# Side-chain changes in a nanobody against a DUF4760 protein

The target is a DUF4760 domain-containing protein from Pseudanabaenaceae: MAEIVPYLAPSATLIVGLSVAYIAWQQWQVARSKLRLDLFDRRYKGYEATRKFLAVISRDARFEDSQLFEFYAGTSDAEFLFASEVVDYLAELRKRALDMRLHQKLYEPLPVGDERSRHVQAQHDQLVWLGDQLTAMSKTFRPYLGFSNVM

The starting binder is a nanobody (VHH): EVQLQASGGGLVQAGGSLRLSCAASGRASSRYAMAWFRQAPGKEREFVTAISWNGGSTSYTDSVKGRFTISRDNAKNTVYLEMNSLKPEDTAVYYCATGGGRSMGGLLKANYIPYWGQGTQVTVSS

This is the structural model for those sequences.
Amino acid sequence: MAEIVPYLAPSATLIVGLSVAYIAWQQWQVARSKLRLDLFDRRYKGYEATRKFLAVISRDARFEDSQLFEFYAGTSDAEFLFASEVVDYLAELRKRALDMRLHQKLYEPLPVGDERSRHVQAQHDQLVWLGDQLTAMSKTFRPYLGFSNVM
Amino acid sequence: EVQLQASGGGLVQAGGSLRLSCAASGRASSRYAMAWFRQAPGKEREFVTAISWNGGSTSYTDSVKGRFTISRDNAKNTVYLEMNSLKPEDTAVYYCATGGGRSMGGLLKANYIPYWGQGTQVTVSS
């Protein structure tokens, strides 16, 4: 009994210290997991905004200004969430959508004829490409939304 | 590029029936919503009816509801307009049209529509 007493206070202090360290480590792990989930959530919102915009174009063959602005708003932070491949892809989507609308606005007042037909074909080429992206976009986004990035 | 061929027009007595067909060809044309417009002499083209890409939704102008029926056969890439109880007011050149979208939303205004078929004449005698 007497030979154990000198070690009780140091042992208790060590146990408390290790317990506090373990709790701090656990809290740090929880914080890390929350940060990774928050990043995934923001990336997924960008993906969904893109998909929503492409769905409107496939559905209606045109879009309203509010739908374009929703796409911009949903992807505005893409350069902070994704590498240049995704940022450049989103820029191409926006450019092609605007080119499609430009040619639509150019053919709408024109009578039937060769000039009208050139704009019709130009907007149709953009429409077909944009429609193909509904299924193709996942390949560009997949590296940032894969299961391993959450775990 | 999309090509549309309308057919089936002709001369009928008032109260008679006709069936118009619109065959579509070209890149990705099998999945487009389709519309029928008509143009009477001296008037602008007016919307008659439309059908979604899969046939799940239809829309009709009020003057033809209950008399005209739009349908489609996607295996043949063809849209049909059954016109019954025809009136002299239905006399016009009938056009089929598409905008390249799956829904009918872009087909209600003629000036938005990029692709038009050749017209087919429907004449209803009194």

The target site is mostly helical. It comprises Ser58 to Arg62, which ends in a loop, Tyr107 and Glu108, and a helical face running from Arg116 to Asp132. Numbering is sequential along each chain and follows no antibody scheme. All structures and binding outcomes are predictions, with nothing measured experimentally.

Each design changes the running best binder, initially the starting nanobody, and only favorable designs are carried forward.

## 1. p.Asn111Arg and p.Tyr115Ser

Both changes lie in CDR3, whose contacts are unknown because the starting nanobody cannot be placed reliably. The pair is computed to be unfavorable. Placement remains uncertain, so contacts offer no explanation.

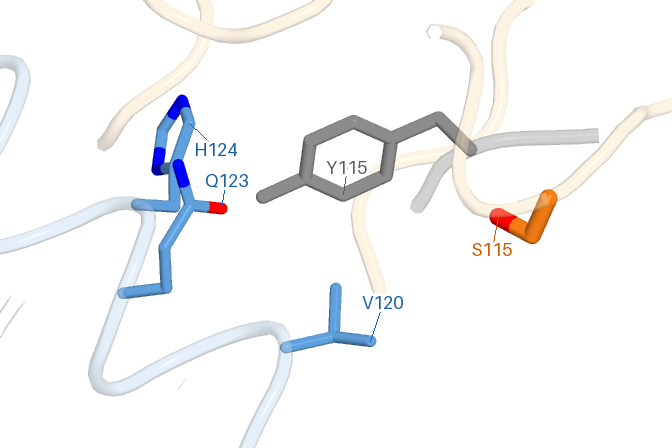
p.Tyr115Ser beside target Val120, Gln123 and His124, with the old side chain gray, the new one orange and target residues blue. These views use one predicted model apiece and draw its polar contacts as dashes; the text counts only contacts that most of the models share.

## 2. p.Gly101Tyr, p.Asn111Leu and p.Pro114Val

Hydrophobic side chains replace three CDR3 residues whose partners are likewise unknown. The computed outcome is unfavorable, again without a dependable pose to interpret.

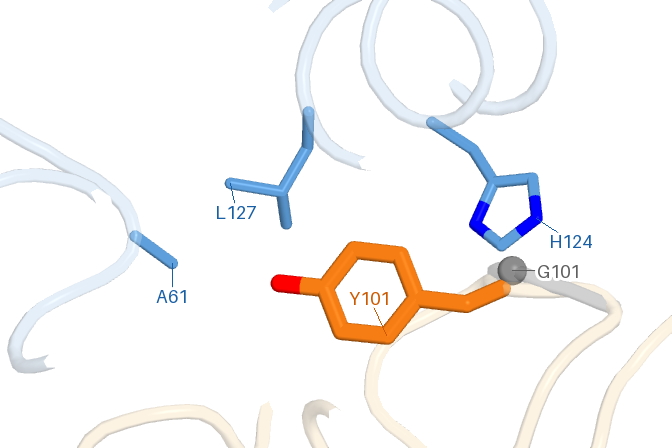
p.Gly101Tyr near target Ala61, His124 and Leu127, with the old binder superposed on the new pose.

## 3. p.Tyr32Phe and p.Asn111Asp

CDR1 loses a hydroxyl and CDR3 gains a negative charge, at positions with no established contacts. This design is computed to be unfavorable. Its binding geometry is unresolved, as is the cause.

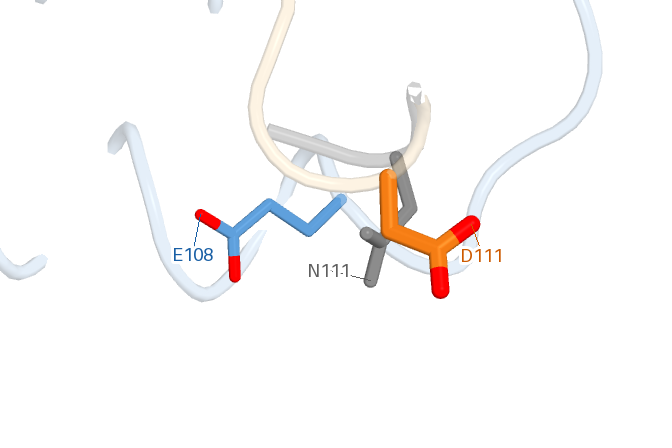
p.Asn111Asp beside target Glu108.

## 4. p.Gly99Leu and p.Tyr112Arg

In the still unplaced CDR3, a glycine gains bulk and an aromatic residue becomes cationic. The combination is computed to be favorable and becomes the running best.

A defined pose emerges. Binder Arg112 rests against target Arg62 and forms hydrogen bonds involving backbone with it and target Tyr107, despite nearby positive charges on target Arg62 and Lys105. Binder Leu99 only grazes target Asp60 to Arg62 and Leu127. Arginine's reach and hydrogen bonding may anchor the loop, although neither change is tested alone.

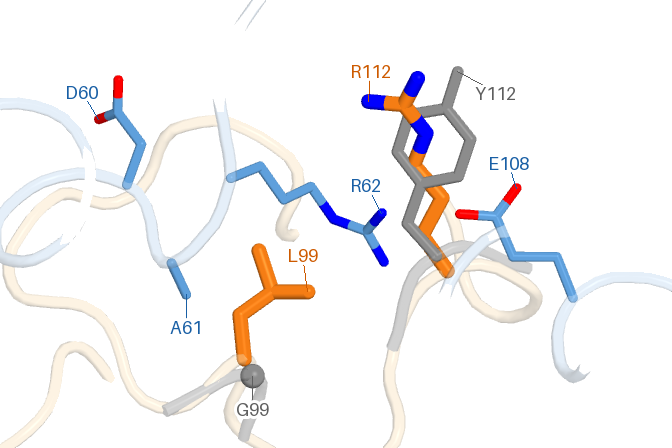
p.Tyr112Arg and p.Gly99Leu with target Asp60, Ala61, Arg62 and Glu108.

## 5. p.Ser103Asp and p.Pro114Asn

In CDR3, Ser103 hydrogen-bonds to target Asp60 and the backbone of target Arg59, while Pro114 lies against target Tyr107 and Val120. Replacing both is computed to be strongly unfavorable, and the pose becomes unreliable. Losing proline's rigid, nonpolar ring could be responsible, as could placing a carboxylate beside target Asp60.

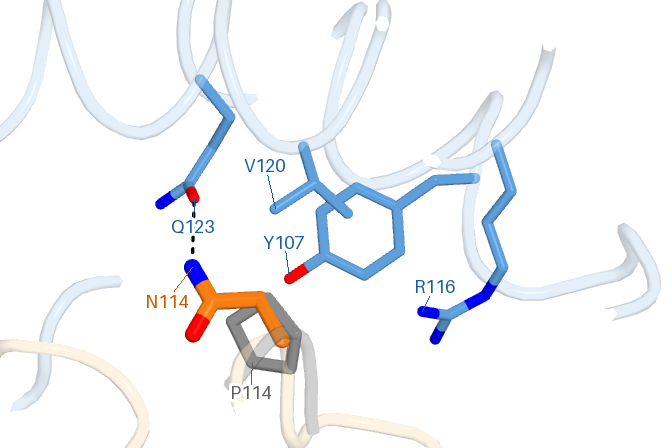
p.Pro114Asn among target Tyr107, Arg116, Val120 and Gln123.

## 6. p.Ala28Gly, p.Tyr32Phe and p.Ser103Asp

CDR1 residues Ala28 and Tyr32 lack persistent contacts, whereas binder Ser103 engages target Arg59 and Asp60. Together the changes are computed to be favorable, and all three are kept.

Binder Phe32 and Val2 now meet target His124, while binder Arg27 gains a backbone hydrogen bond with that histidine and a salt bridge to target Asp125. Binder Asp103 retains backbone pairing with target Arg59 but trades its bond to target Asp60 for like-charge proximity. Better seating of CDR1 plausibly outweighs that cost, which points to the proline change as the likelier problem in design 5.

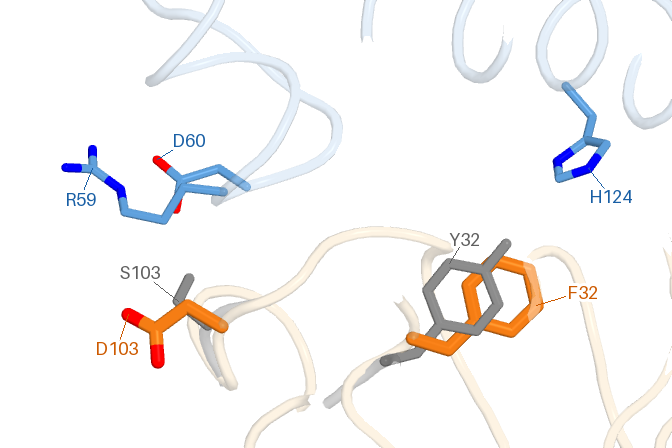
p.Ser103Asp and p.Tyr32Phe with target Arg59, Asp60 and His124.

## 7. p.Ile113Leu and p.Tyr115Thr

Ile113 of CDR3 makes a backbone hydrogen bond with target Arg116. Binder Tyr115 covers target Val120 and His124 and hydrogen-bonds to the latter. The computed effect is strongly unfavorable, leaving no trustworthy pose. Threonine is probably too short to replace the aromatic ring, though altered branching at position 113 may contribute.

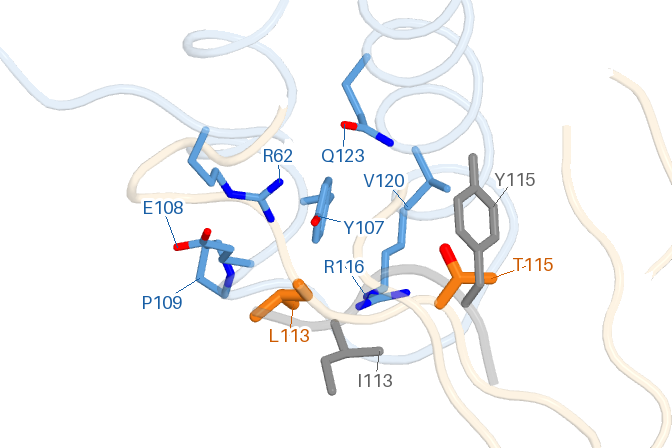
p.Tyr115Thr and p.Ile113Leu superposed on the earlier pose, near target Tyr107, Arg116, Val120 and Gln123.

## 8. p.Phe32Arg and p.Gly101Ala

Binder Phe32 contacts target His124, and binder Gly101 skims target Ser58 to Ala61. This pair is computed to be strongly unfavorable. The nanobody loses its defined placement, perhaps because a charge suits the aromatic contact poorly or an added methyl constrains CDR3.

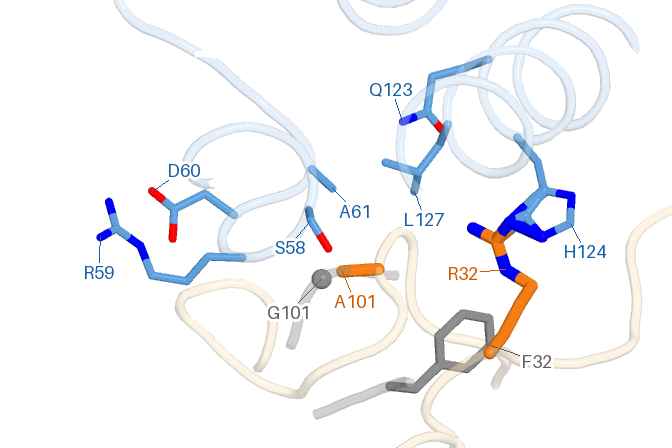
p.Gly101Ala and p.Phe32Arg with target Ser58 to Ala61, His124 and Leu127.

## 9. p.Arg102Asn, p.Gly105His and p.Asn111Arg

Within CDR3, Arg102 pairs with the backbone of target Ser58 and Arg59, Gly105 has no stable partner, and Asn111 brushes target Glu108. The design is computed to be unfavorable.

Binder Asn102 preserves the pairing, His105 reaches target Asp60, and Arg111 forms a backbone hydrogen bond with target Arg116. However, binder Val2 and Arg27 leave target His124, and the Arg27 salt bridge moves from target Asp125 to Asp132. These distant shifts may outweigh the local gains.

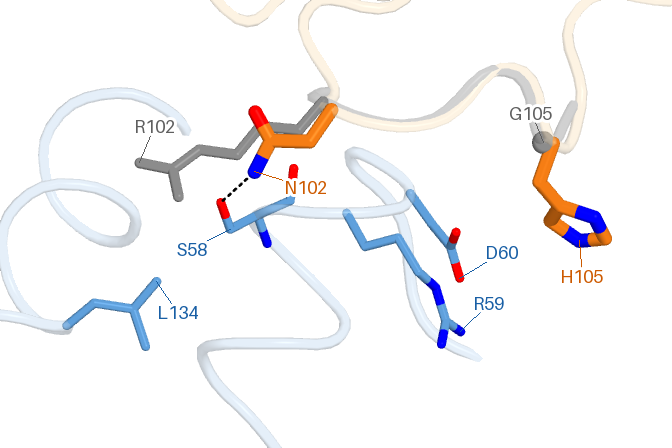
p.Arg102Asn and p.Gly105His with target Ser58, Arg59, Asp60 and Leu134.

## 10. p.Leu99Met, p.Gly101Ala and p.Asp103Ser

Binder Leu99 and Gly101 lightly contact the region around target Asp60, whose charge lies close to binder Asp103. The outcome is computed to be unfavorable.

Binder Met99 meets target Arg62, Ala101 meets target Asp60 and Ala61, and Ser103 recovers its hydrogen bonds, while Arg112 loses contact with target Glu108. The contacts explain this poorly, though glycine's flexibility at position 101 may matter.

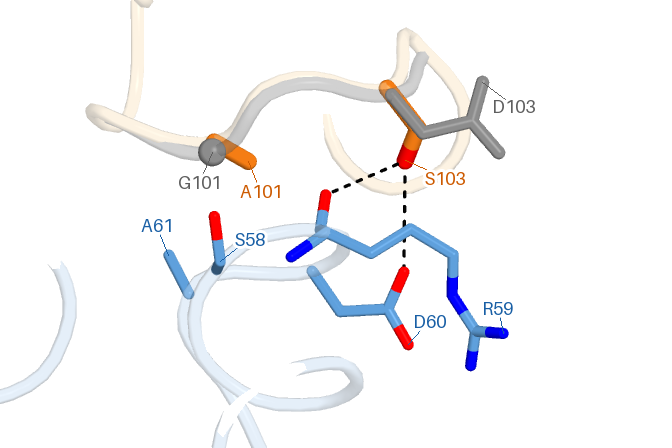
p.Gly101Ala and p.Asp103Ser beside target Ser58 to Ala61.

## 11. p.Phe32Tyr and p.Ile113Val

Binder Phe32, against target His124, regains its hydroxyl, and binder Ile113, backbone-bonded to target Arg116, is shortened. These changes are computed to be unfavorable.

Binder Val113 keeps that bond and Asn111 gains a similar one, but binder Tyr32, Val2 and Arg27 all disengage from target His124, and the salt bridge to target Asp125 disappears. This mirrors design 6, suggesting that the hydroxyl hinders CDR1 seating.

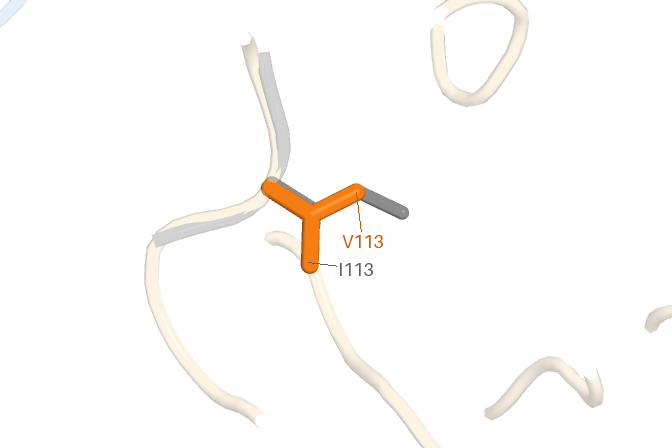
p.Ile113Val, with no target residue near enough to be drawn.

## 12. p.Leu99Gly and p.Gly106Ser

In CDR3, Leu99 has only marginal contact with target Asp60 to Arg62 and Leu127, and Gly106 has no lasting partner. Computed to be favorable, this design becomes the running best.

Binder Ser106 settles against target Asp60, and binder Phe32 extends to target Leu127, which Gly99 just grazes. Binder Val2 leaves target His124. Removing leucine may make room for the phenyl ring, but its effect cannot be separated from that of serine.

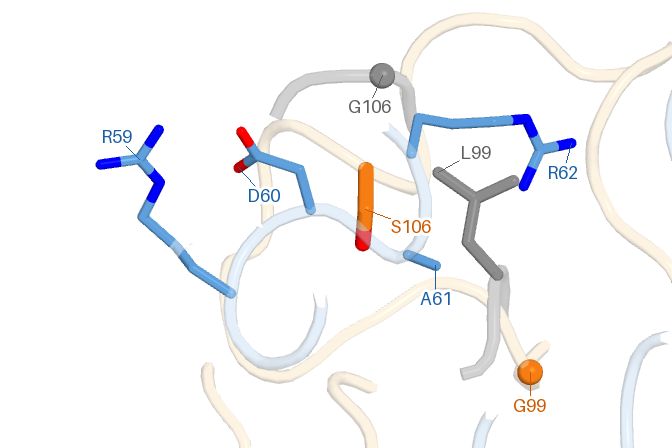
p.Leu99Gly and p.Gly106Ser beside target Arg59 to Arg62.

## 13. p.Ser106Tyr, p.Asn111Asp and p.Arg112Tyr

Binder Ser106 contacts target Asp60, Asn111 skirts target Tyr107 and Glu108, and Arg112 engages target Arg62, Tyr107 and Glu108. Their replacement is computed to be strongly unfavorable, and no reliable pose remains. Crowding at position 106, repulsion from target Glu108 and loss of the arginine's interactions are all plausible causes.

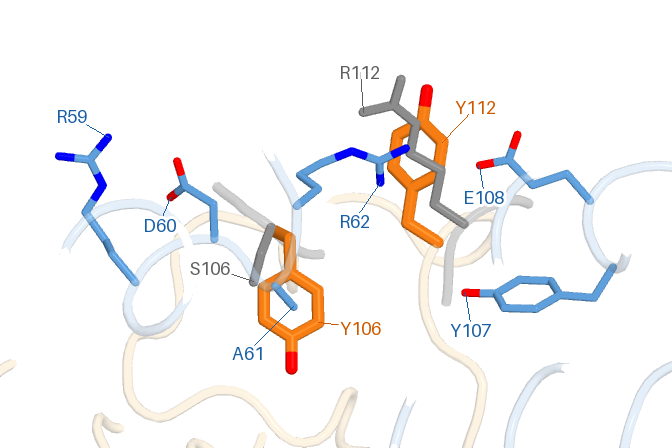
p.Arg112Tyr and p.Ser106Tyr with target Arg59 to Arg62, Tyr107 and Glu108.

## 14. p.Arg27Met and p.Ser106Thr

Arg27 of CDR1 lies against target Val128 and makes a backbone hydrogen bond with target His124, while binder Ser106 adjoins target Asp60. The computed result is strongly unfavorable.

Binder Met27 finds no steady partner, and Thr106 scarcely reaches target Asp60 and Arg62. Binder Arg31 loses its salt bridge to target Asp132, and Phe32 leaves target His124 and Leu127. New hydrogen bonds from binder Asn111 and Tyr115 apparently cannot offset the release of CDR1.

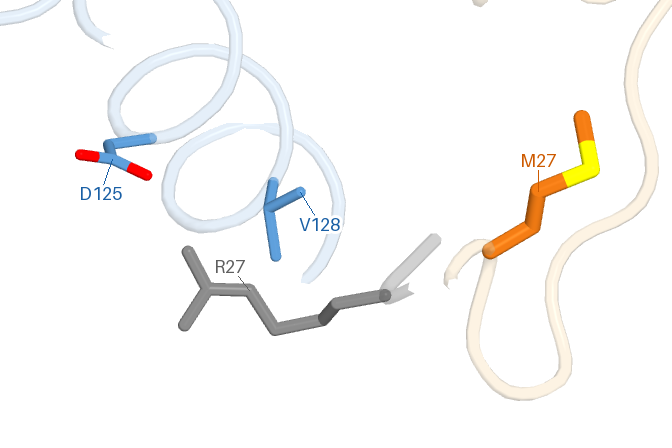
p.Arg27Met near target Asp125 and Val128.

## 15. p.Arg27Thr and p.Gly101Lys

Binder Arg27, contacting target His124 and Val128, is shortened, while binder Gly101, alongside target Ser58 to Ala61, gains a long cationic chain. This is computed to be strongly unfavorable, with an indeterminate pose. Lysine may crowd the arginine-bearing target segment, and threonine may lack the reach to hold CDR1 in place.

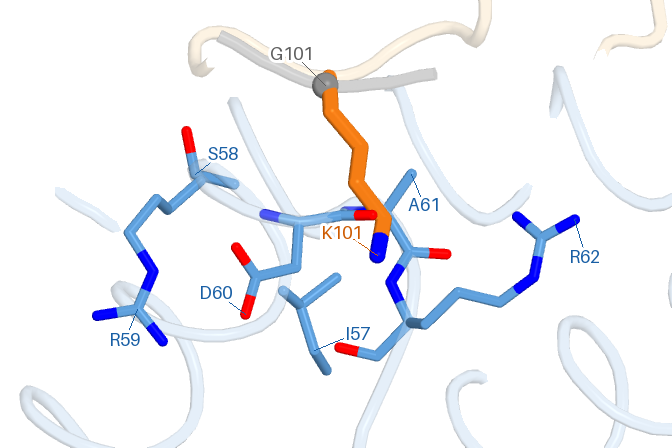
p.Gly101Lys superposed on the earlier pose, beside target Ile57 to Arg62.

## What the target asks of a binder

Design 12 is the overall best, computed to be far more favorable than the start, with a moderately confident interface. It carries p.Ala28Gly, p.Tyr32Phe, p.Ser103Asp, p.Gly106Ser and p.Tyr112Arg: EVQLQASGGGLVQAGGSLRLSCAASGRGSSRFAMAWFRQAPGKEREFVTAISWNGGSTSYTDSVKGRFTISRDNAKNTVYLEMNSLKPEDTAVYYCATGGGRDMGSLLKANRIPYWGQGTQVTVSS

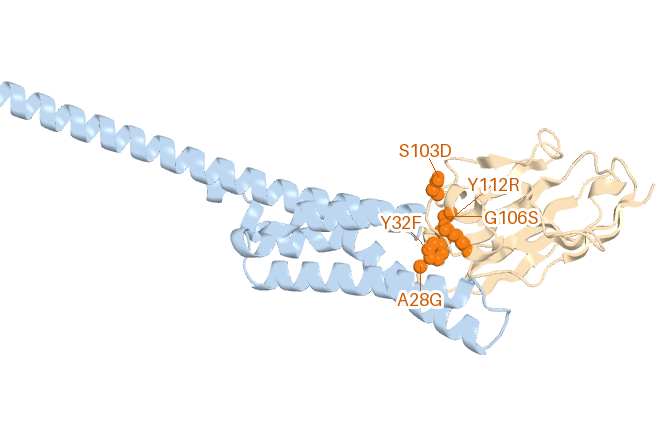
The final complex, with the target pale blue, the binder pale orange and side chains differing from the start as orange spheres.

Because changes always come in groups, individual preferences remain inferences. In CDR1, the predictions favor long cationic residues at 27 and 31, near target Val128 and Asp132, and a nonpolar aromatic ring at 32 against target His124 and Leu127.

In CDR3, they favor backbone pairing of positions 102 and 103 with the target's Ser58–Arg59 segment, supported by glycines at 99 and 101 and a small serine at 106. Binder Arg112 links target Arg62 to Tyr107 and Glu108, Ile113 bonds to target Arg116, and the rings of Pro114 and Tyr115 cover target Tyr107, Val120 and His124.

The predictions argue against adding polarity at 32, enlarging binder Gly101 or Ser106, and removing those arginines or rings. Every design replacing binder Asn111 or Ile113 is also computed to be unfavorable, as is every design that gains CDR3 contacts while loosening CDR1 from target His124.